The target was RsfS, a bacterial ribosomal silencing factor. Its binding site spanned a face of beta strands and the loops and helices around it, and the binder was a 117-residue nanobody.

Target sequence: MEPLELAKKVVEILDELKAENIVMLDVKGMTPMCDYFVIATIISPLQSQAIVDRLEQFGKQQKVPRNLEGGPSSKWILVDLGDVIVHLFGKEERLYYNLEELWKRKS

Starting nanobody: QVQLQESGGGLVQAGGSLRLSCKASGIIAFLYTMTWYRQAPGKERELVALIKIDGSTDTVDSVKGRFTISRDNVQNTVYLEMNNLKPEDTAVYYCNADNEGMGLNYWGQGTQVTVSS

Co-folded model of the target and the binder:
Amino acid sequence: MEPLELAKKVVEILDELKAENIVMLDVKGMTPMCDYFVIATIISPLQSQAIVDRLEQFGKQQKVPRNLEGGPSSKWILVDLGDVIVHLFGKEERLYYNLEELWKRKS
Amino acid sequence: QVQLQESGGGLVQAGGSLRLSCKASGIIAFLYTMTWYRQAPGKERELVALIKIDGSTDTVDSVKGRFTISRDNVQNTVYLEMNNLKPEDTAVYYCNADNEGMGLNYWGQGTQVTVSS
Repeated sequence: MEPLELAKKVVEILDELKAENIVMLDVKGMTPMCDYFVIATIISPLQSQAIVDRLEQFGKQQKVPRNLEGGPSSKWILVDLGDVIVHLFGKEERLYYNLEELWKRKS
Repeated sequence: QVQLQESGGGLVQAGGSLRLSCKASGIIAFLYTMTWYRQAPGKERELVALIKIDGSTDTVDSVKGRFTISRDNVQNTVYLEMNNLKPEDTAVYYCNADNEGMGLNYWGQGTQVTVSS
């Protein structure tokens, strides 16, 4: 699956599970680690666990990497799907870390 | 598996320079606060310099102007440039990766720096 298609499928999963303010960032060439960040706000540990479980199942079906950093109660959870890295933040932590501004393309 | 590998330590005369490297694997280093610590024999481990996720840096007063922390996001590596080394800089230097939001903290094995007078 192409990296953009993978990222779009991730956005769909997050939307189905009611993650808020879903943003996709094209980071190709800014890091060798992936092509896209997908960033979303989570509201509860139960929602986080549901999202992580669905993303793991999706990654298994797509035969891509499935590495997790952070736990269900963490304010920042990272799901590494290879070409796409998913960032799940609590609302305050999303504003604090401000990855969207740090990784925004400037042209 | 997460690994932080320090290198670049060794024996150097006072007034000399060294560059320490911390190569990260299993994590994306620029998503962590990366910190160099050092520990001299019989002393507590102390912070030397750090670089935050946003790229801002901080150094302790005792090495300010002599040591510089930097990172290379492409190589996933953090550096400590050490200039005008003094015998009191002799220590094991450790690399640390910390992300409070994720609740994660990792340590390297350390690299020995020995400054002879």

Residues are numbered sequentially along each chain, not by an antibody scheme. Every structure and every effect on binding described here came from computation, not experiment.

At the start, the nanobody's CDR1 reached from target M33 to W76 and E69, CDR2 lay near target Y97 and L102, and CDR3 made backbone hydrogen bonds with target K75 and W76. Each round mutated the template, meaning the best design up to that point.

## Round 1: I27P+E100S+G101R

Introduced into the binder, I27P+E100S+G101R gave a predicted affinity that was severely compromised. Binder I27 and E100 had only grazed the target, but G101 in CDR3 had hydrogen-bonded through its backbone to target K75, W76 and Y97. Arginine may have been too bulky there, though the variant could not be placed reliably enough to tell.

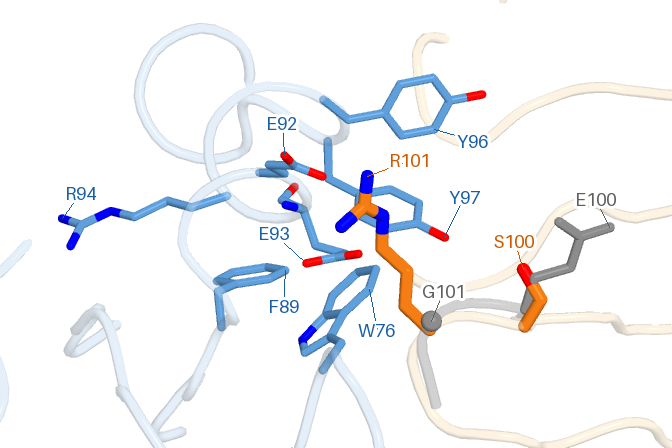
G101R and E100S, overlaid on the earlier pose near target W76, E93 and Y97, with old side chains gray, new ones orange and target residues blue. These views use one predicted model apiece and draw its polar contacts as dashes; the text goes by what most predictions agree on, which may be fewer bonds.

## Round 2: I28Y

Next to the template, the I28Y variant was predicted to bind better. In CDR1, isoleucine had touched only target M33. Tyrosine kept that contact, reached target I85 and D80, and hydrogen-bonded to D80. A ring tipped with a hydroxyl probably suited this greasy patch with its acidic edge. I28Y entered the template.

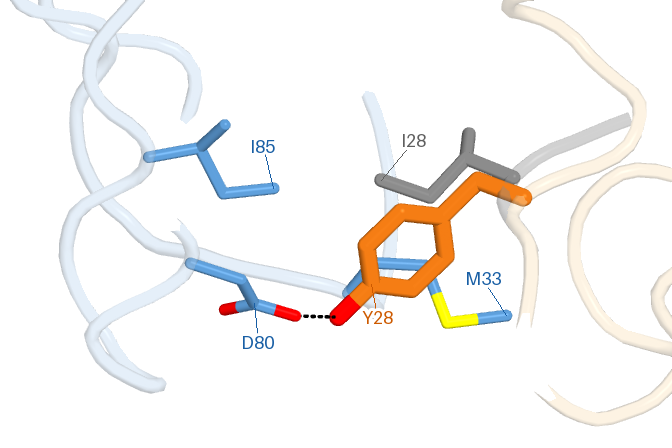
I28Y with target M33, D80 and I85.

## Round 3: Y28P+M102R

With Y28P+M102R, the binder was modelled to hold the target far more loosely. No dependable pose emerged. Proline could not supply Y28's hydrogen bond, and arginine put a charge where CDR3's M102 had nestled against target W76 and L78. Either could have been costly.

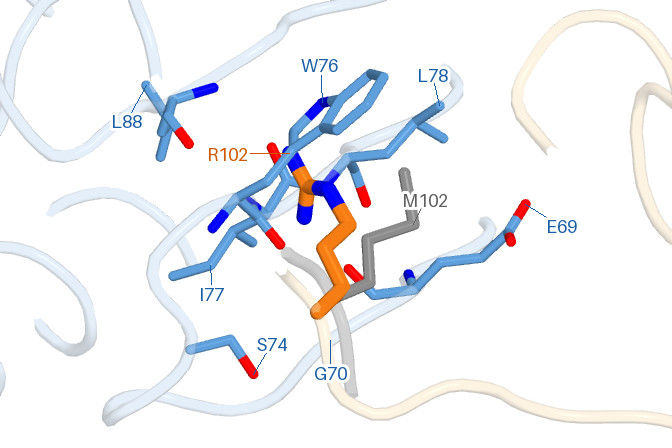
M102R, overlaid on the earlier pose near target E69, S74, W76 and L78.

## Round 4: Y32H+G101A+L104A

Y32H+G101A+L104A yielded a tighter predicted binder. In CDR1, H32 preserved the hydrogen bond to target E69. In CDR3, A101 kept the backbone bonds to target K75 and W76 and traded the bond to Y97 for packing against W76 and Y97, plausibly filling a small gap with its methyl. A104 largely withdrew from target E69, which binder M102 now touched. All three were carried forward, their separate contributions unknown.

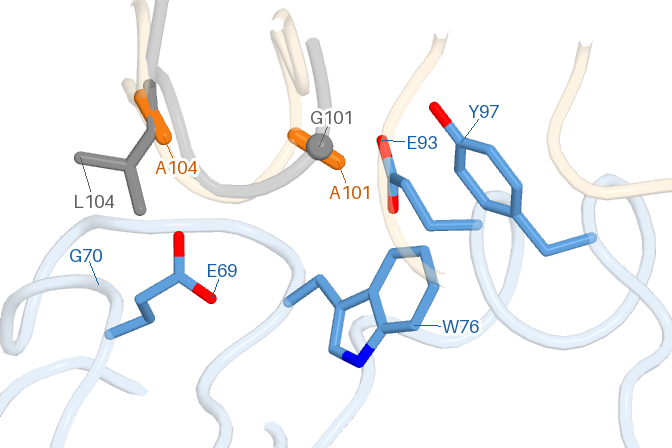
G101A and L104A with target E69, W76 and Y97.

## Round 5: D58N

One would expect the D58N variant to bind about as tightly as the template. Neither residue at this CDR2 position made lasting contact with the target, which probably explained why removing the charge mattered little. The template kept D58.

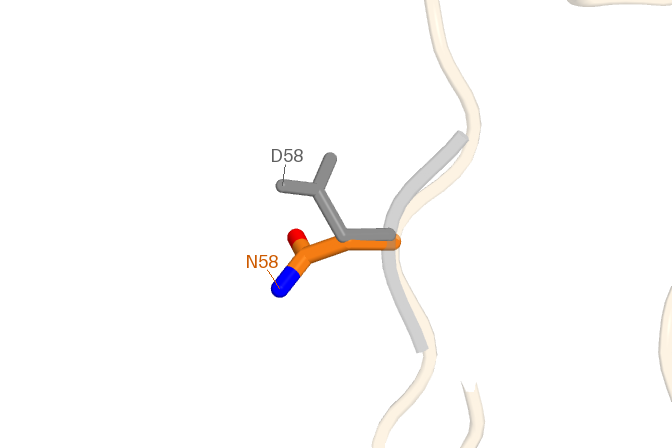
D58N, with no target residue close enough to draw.

## Round 6: S56T

Introducing S56T left predicted affinity essentially conserved. This CDR2 position also lay off the interface, so threonine's extra methyl had no steady partner. It was not adopted.

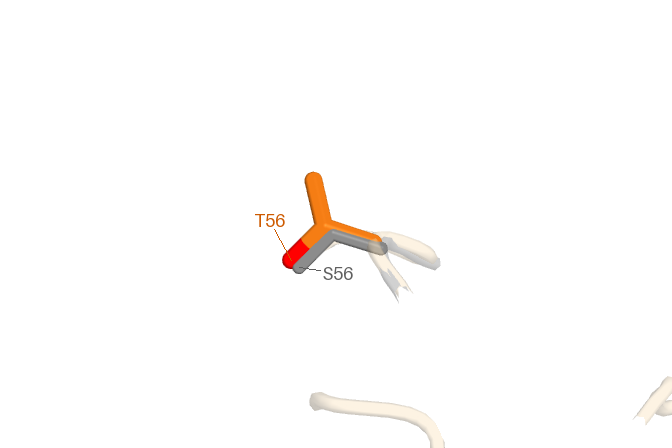
S56T, with no target residue within drawing range.

## Round 7: H32Q+A101Q+Y106T

Next to the template, H32Q+A101Q+Y106T bound far worse in the prediction, and its pose was uncertain. The mutations replaced the binder's H32, which had bonded to target E69, and Y106, which had brushed it. They also put a long polar chain in A101's place between target W76 and Y97, where crowding was one possible cause.

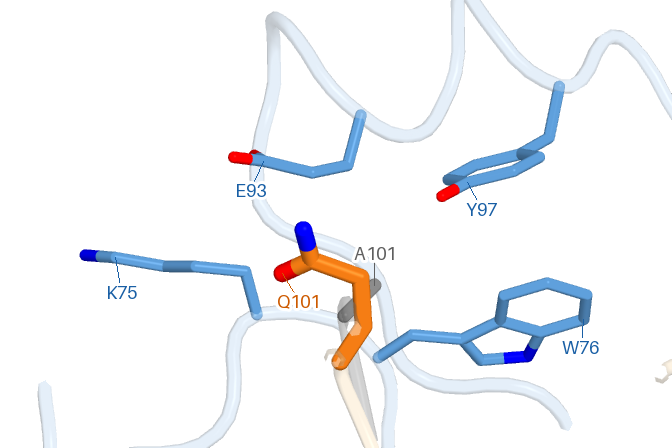
A101Q with target K75, W76, E93 and Y97.

## Round 8: I53V+A101Y+G103L

For I53V+A101Y+G103L, computed binding was much looser. The shorter V53 in CDR2 kept target Y97 but lost W76. Binder Y101 retained its backbone bonds, yet its packing shifted from target W76 to K75 and E93, while L103 only skimmed target S73 and S74. Reduced coverage of the tryptophan may have outweighed the new contacts.

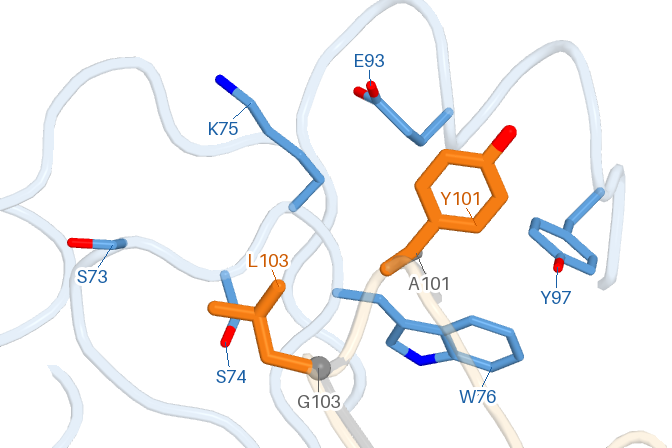
A101Y and G103L with target S74, K75, W76, E93 and Y97.

## Round 9: G26N

G26N yielded a binder predicted to be roughly equivalent to the template. This CDR1 position had no stable target contact before or after, although binder F30 picked up target M33. G26 stayed.

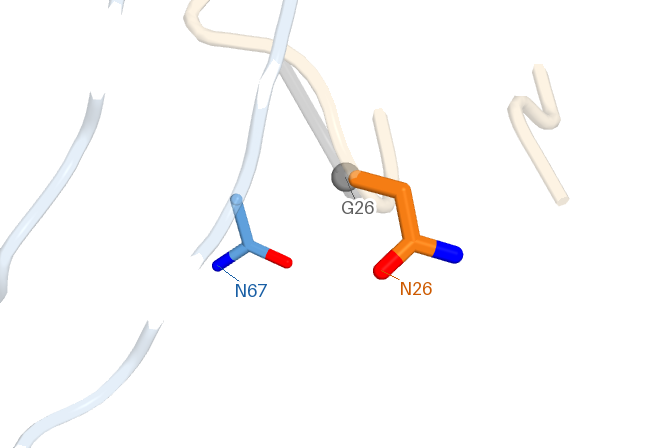
G26N with target N67.

## Round 10: G26H+I27N

One would expect G26H+I27N to bind about as well as the template. Binder H26 grazed target N67, and N27 met M33. Binder Y28 moved from target M33, I85 and its D80 bond to N67, E69 and L78. The new CDR1 contacts apparently offset the old, and the template was unchanged.

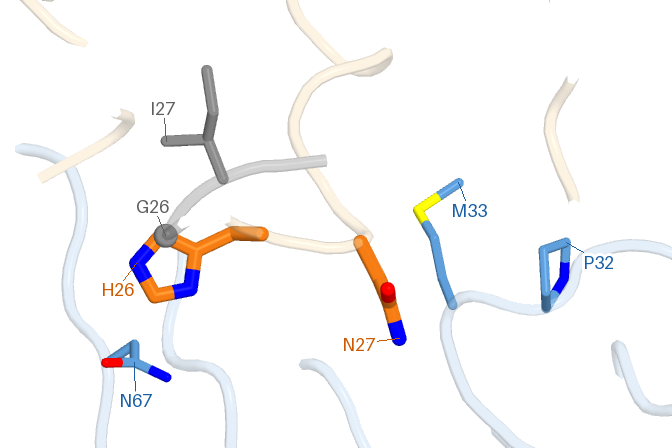
I27N and G26H near target P32, M33 and N67, with the old binder laid onto the new pose.

## Round 11: Y28G+L31F+N99Y

Introduced together, Y28G+L31F+N99Y sharply compromised predicted affinity. Glycine removed the binder side chain that had spanned target M33, D80 and I85, while larger rings replaced L31 and N99, both neighbours of target W76. Without a trustworthy pose, lost packing could not be told from crowding.

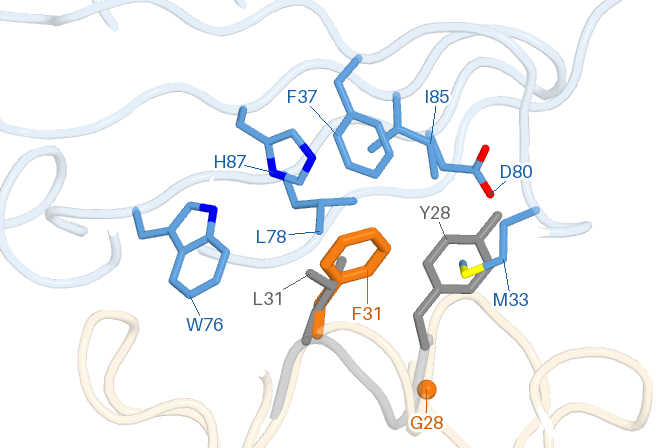
L31F and Y28G with target M33, F37, W76, D80 and I85.

## Round 12: Y28R+A101I

Beside the template, Y28R+A101I was predicted to bind worse. Binder R28 formed a salt bridge with target D80 and hydrogen bonds to the backbone of M33 and G82. However, I101 lost the backbone bonds to target K75 and W76, and binder L31 and I53 let go of target W76 and Y97, respectively. The branched isoleucine may have pushed the surfaces apart.

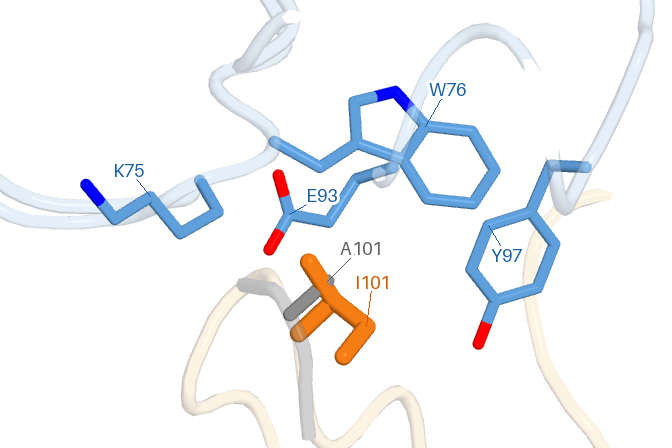
A101I with target K75, W76, E93 and Y97.

## Round 13: Y28F+N99R

With Y28F+N99R, modelled binding was far looser. Binder F28 still lay against target M33 and I85 but had no hydroxyl for D80. In CDR3, R99 gained a salt bridge to target E69, while A101 and M102 lost backbone bonds to target W76 and S74. The new charge pair seemingly could not repay those losses.

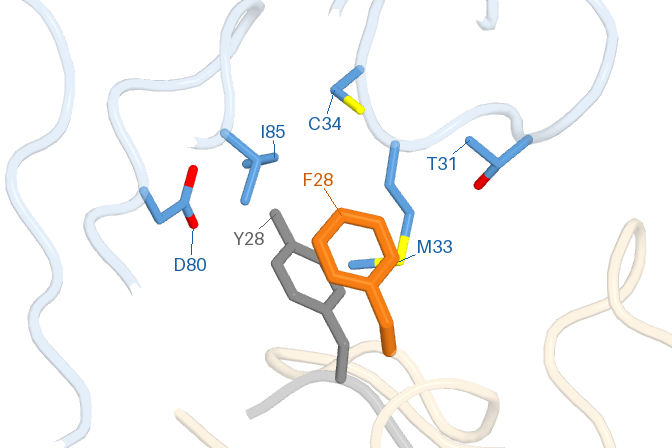
Y28F with target M33, D80 and I85.

## Round 14: H32Y+D54I

H32Y+D54I yielded a much looser predicted binder. The restored Y32 still bonded to target E69, and I54 in CDR2 touched target L102 as aspartate had. Binder M102 lost target E69 while Y106 gained a bond to it. Such modest shifts did not explain so large a drop.

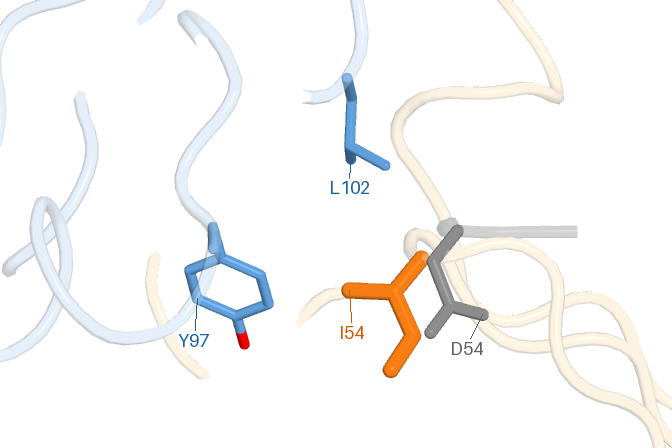
D54I with target Y97 and L102.

## Round 15: G103P+Y106G

One would expect G103P+Y106G to bind far more weakly than the template. Binder P103 met target G70, and G106 gave up a faint contact with E69. Binder M102 lost its backbone bond to target S74, and Y28 lost target I85, despite some gains elsewhere. Replacing flexible glycine with rigid proline may have distorted CDR3.

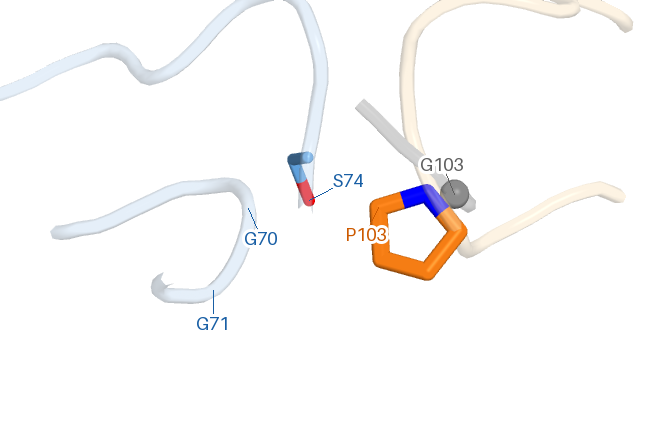
G103P with target G70, G71 and S74.

## Round 16: D54Y

Introducing D54Y compromised predicted affinity. Tyrosine kept the contact with target L102 and added both packing and a hydrogen bond to the backbone of target Y97, so the contacts did not account for the decline. Together with round 14, this hinted that aspartate suited the position better than a bulkier, uncharged residue.

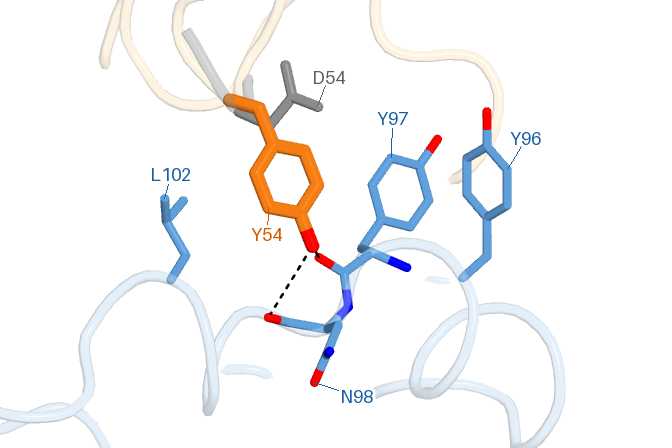
D54Y with target Y96, Y97, N98 and L102.

## Round 17: F30E+L31F

Next to the template, F30E+L31F was predicted to bind better. In CDR1, E30 gave up target F37, kept W103, touched M33 and formed a salt bridge with K106. Binder F31 retained leucine's contacts with target W76, L78 and H87 and extended to M33, F37 and L99. The ring probably filled this hydrophobic hollow more completely while glutamate matched the charge beside it. Both joined the template, so round 11 had not ruled out L31F.

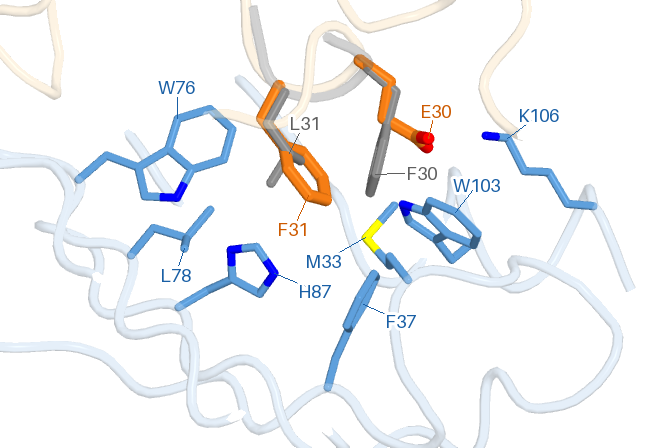
L31F and F30E with target M33, F37, W76, H87, W103 and K106.

## Round 18: Y28M+F31L+Y106R

For Y28M+F31L+Y106R, computed binding was much looser. Binder M28 lacked the bond to target D80, and L31 reached only target W76 and W103. Binder R106 turned a hydrogen bond with target E69 into a salt bridge, but framework R71 now sat near the like-charged target K106. The emptier hollow was a likely contributor.

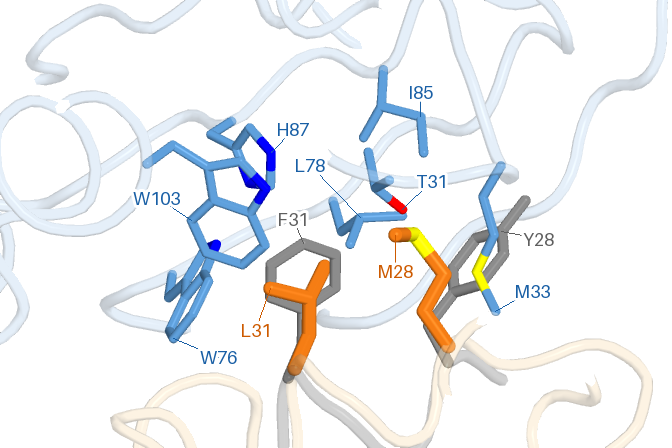
F31L and Y28M with target M33, W76, L78, I85, H87 and W103.

## Round 19: Y28K+A101L

Y28K+A101L yielded a far looser predicted binder. Binder K28 made a salt bridge with target D80 and still touched M33 and I85. L101 kept the backbone bonds and reached target E93, while binder F31 lost target L99. The contacts offered no clear explanation for a fall this large.

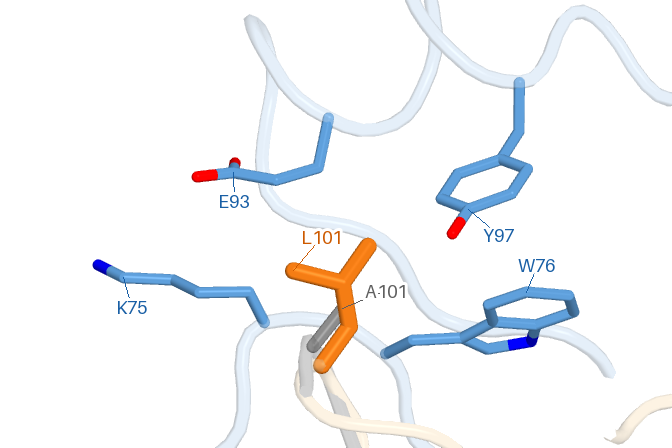
A101L with target K75, W76, E93 and Y97.

## The final design

The best design came from round 17 and carried I28Y+F30E+L31F+Y32H+G101A+L104A. It was predicted to bind far better than the starting nanobody, with a confidently modelled interface.

Final sequence: QVQLQESGGGLVQAGGSLRLSCKASGIYAEFHTMTWYRQAPGKERELVALIKIDGSTDTVDSVKGRFTISRDNVQNTVYLEMNNLKPEDTAVYYCNADNEAMGANYWGQGTQVTVSS

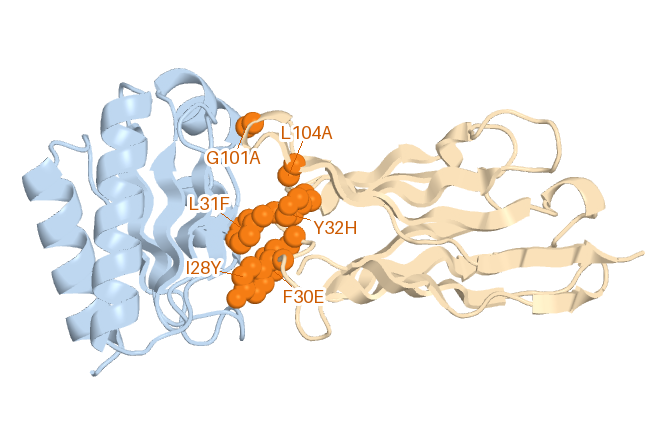
The final complex, with the target pale blue, the binder pale orange and the side chains that differ from the start as orange spheres.

## What RsfS wants from a binder

The predictions favored covering the hydrophobic surface around target W76 and matching the charges at its rim. In CDR1, that meant tyrosine at 28 for target M33, I85 and D80, phenylalanine at 31 for the hollow by F37, L78 and H87, glutamate at 30 for K106, and a hydrogen-bonding histidine at 32 for E69. Of these, only the tyrosine was tested alone.

In CDR3, they favored a small residue at 101 with its backbone bonded to target K75 and W76. Binder I53, N99 and M102 completed the cover over W76, and Y106 bonded to target E69.

The predictions disfavored tyrosine at binder 54, and every combination that replaced Y28, put anything larger than alanine at 101 or replaced G103. Changes at binder 26, 56 and 58 made little difference. New salt bridges did not guarantee a predicted gain, particularly when existing packing or backbone bonds were lost.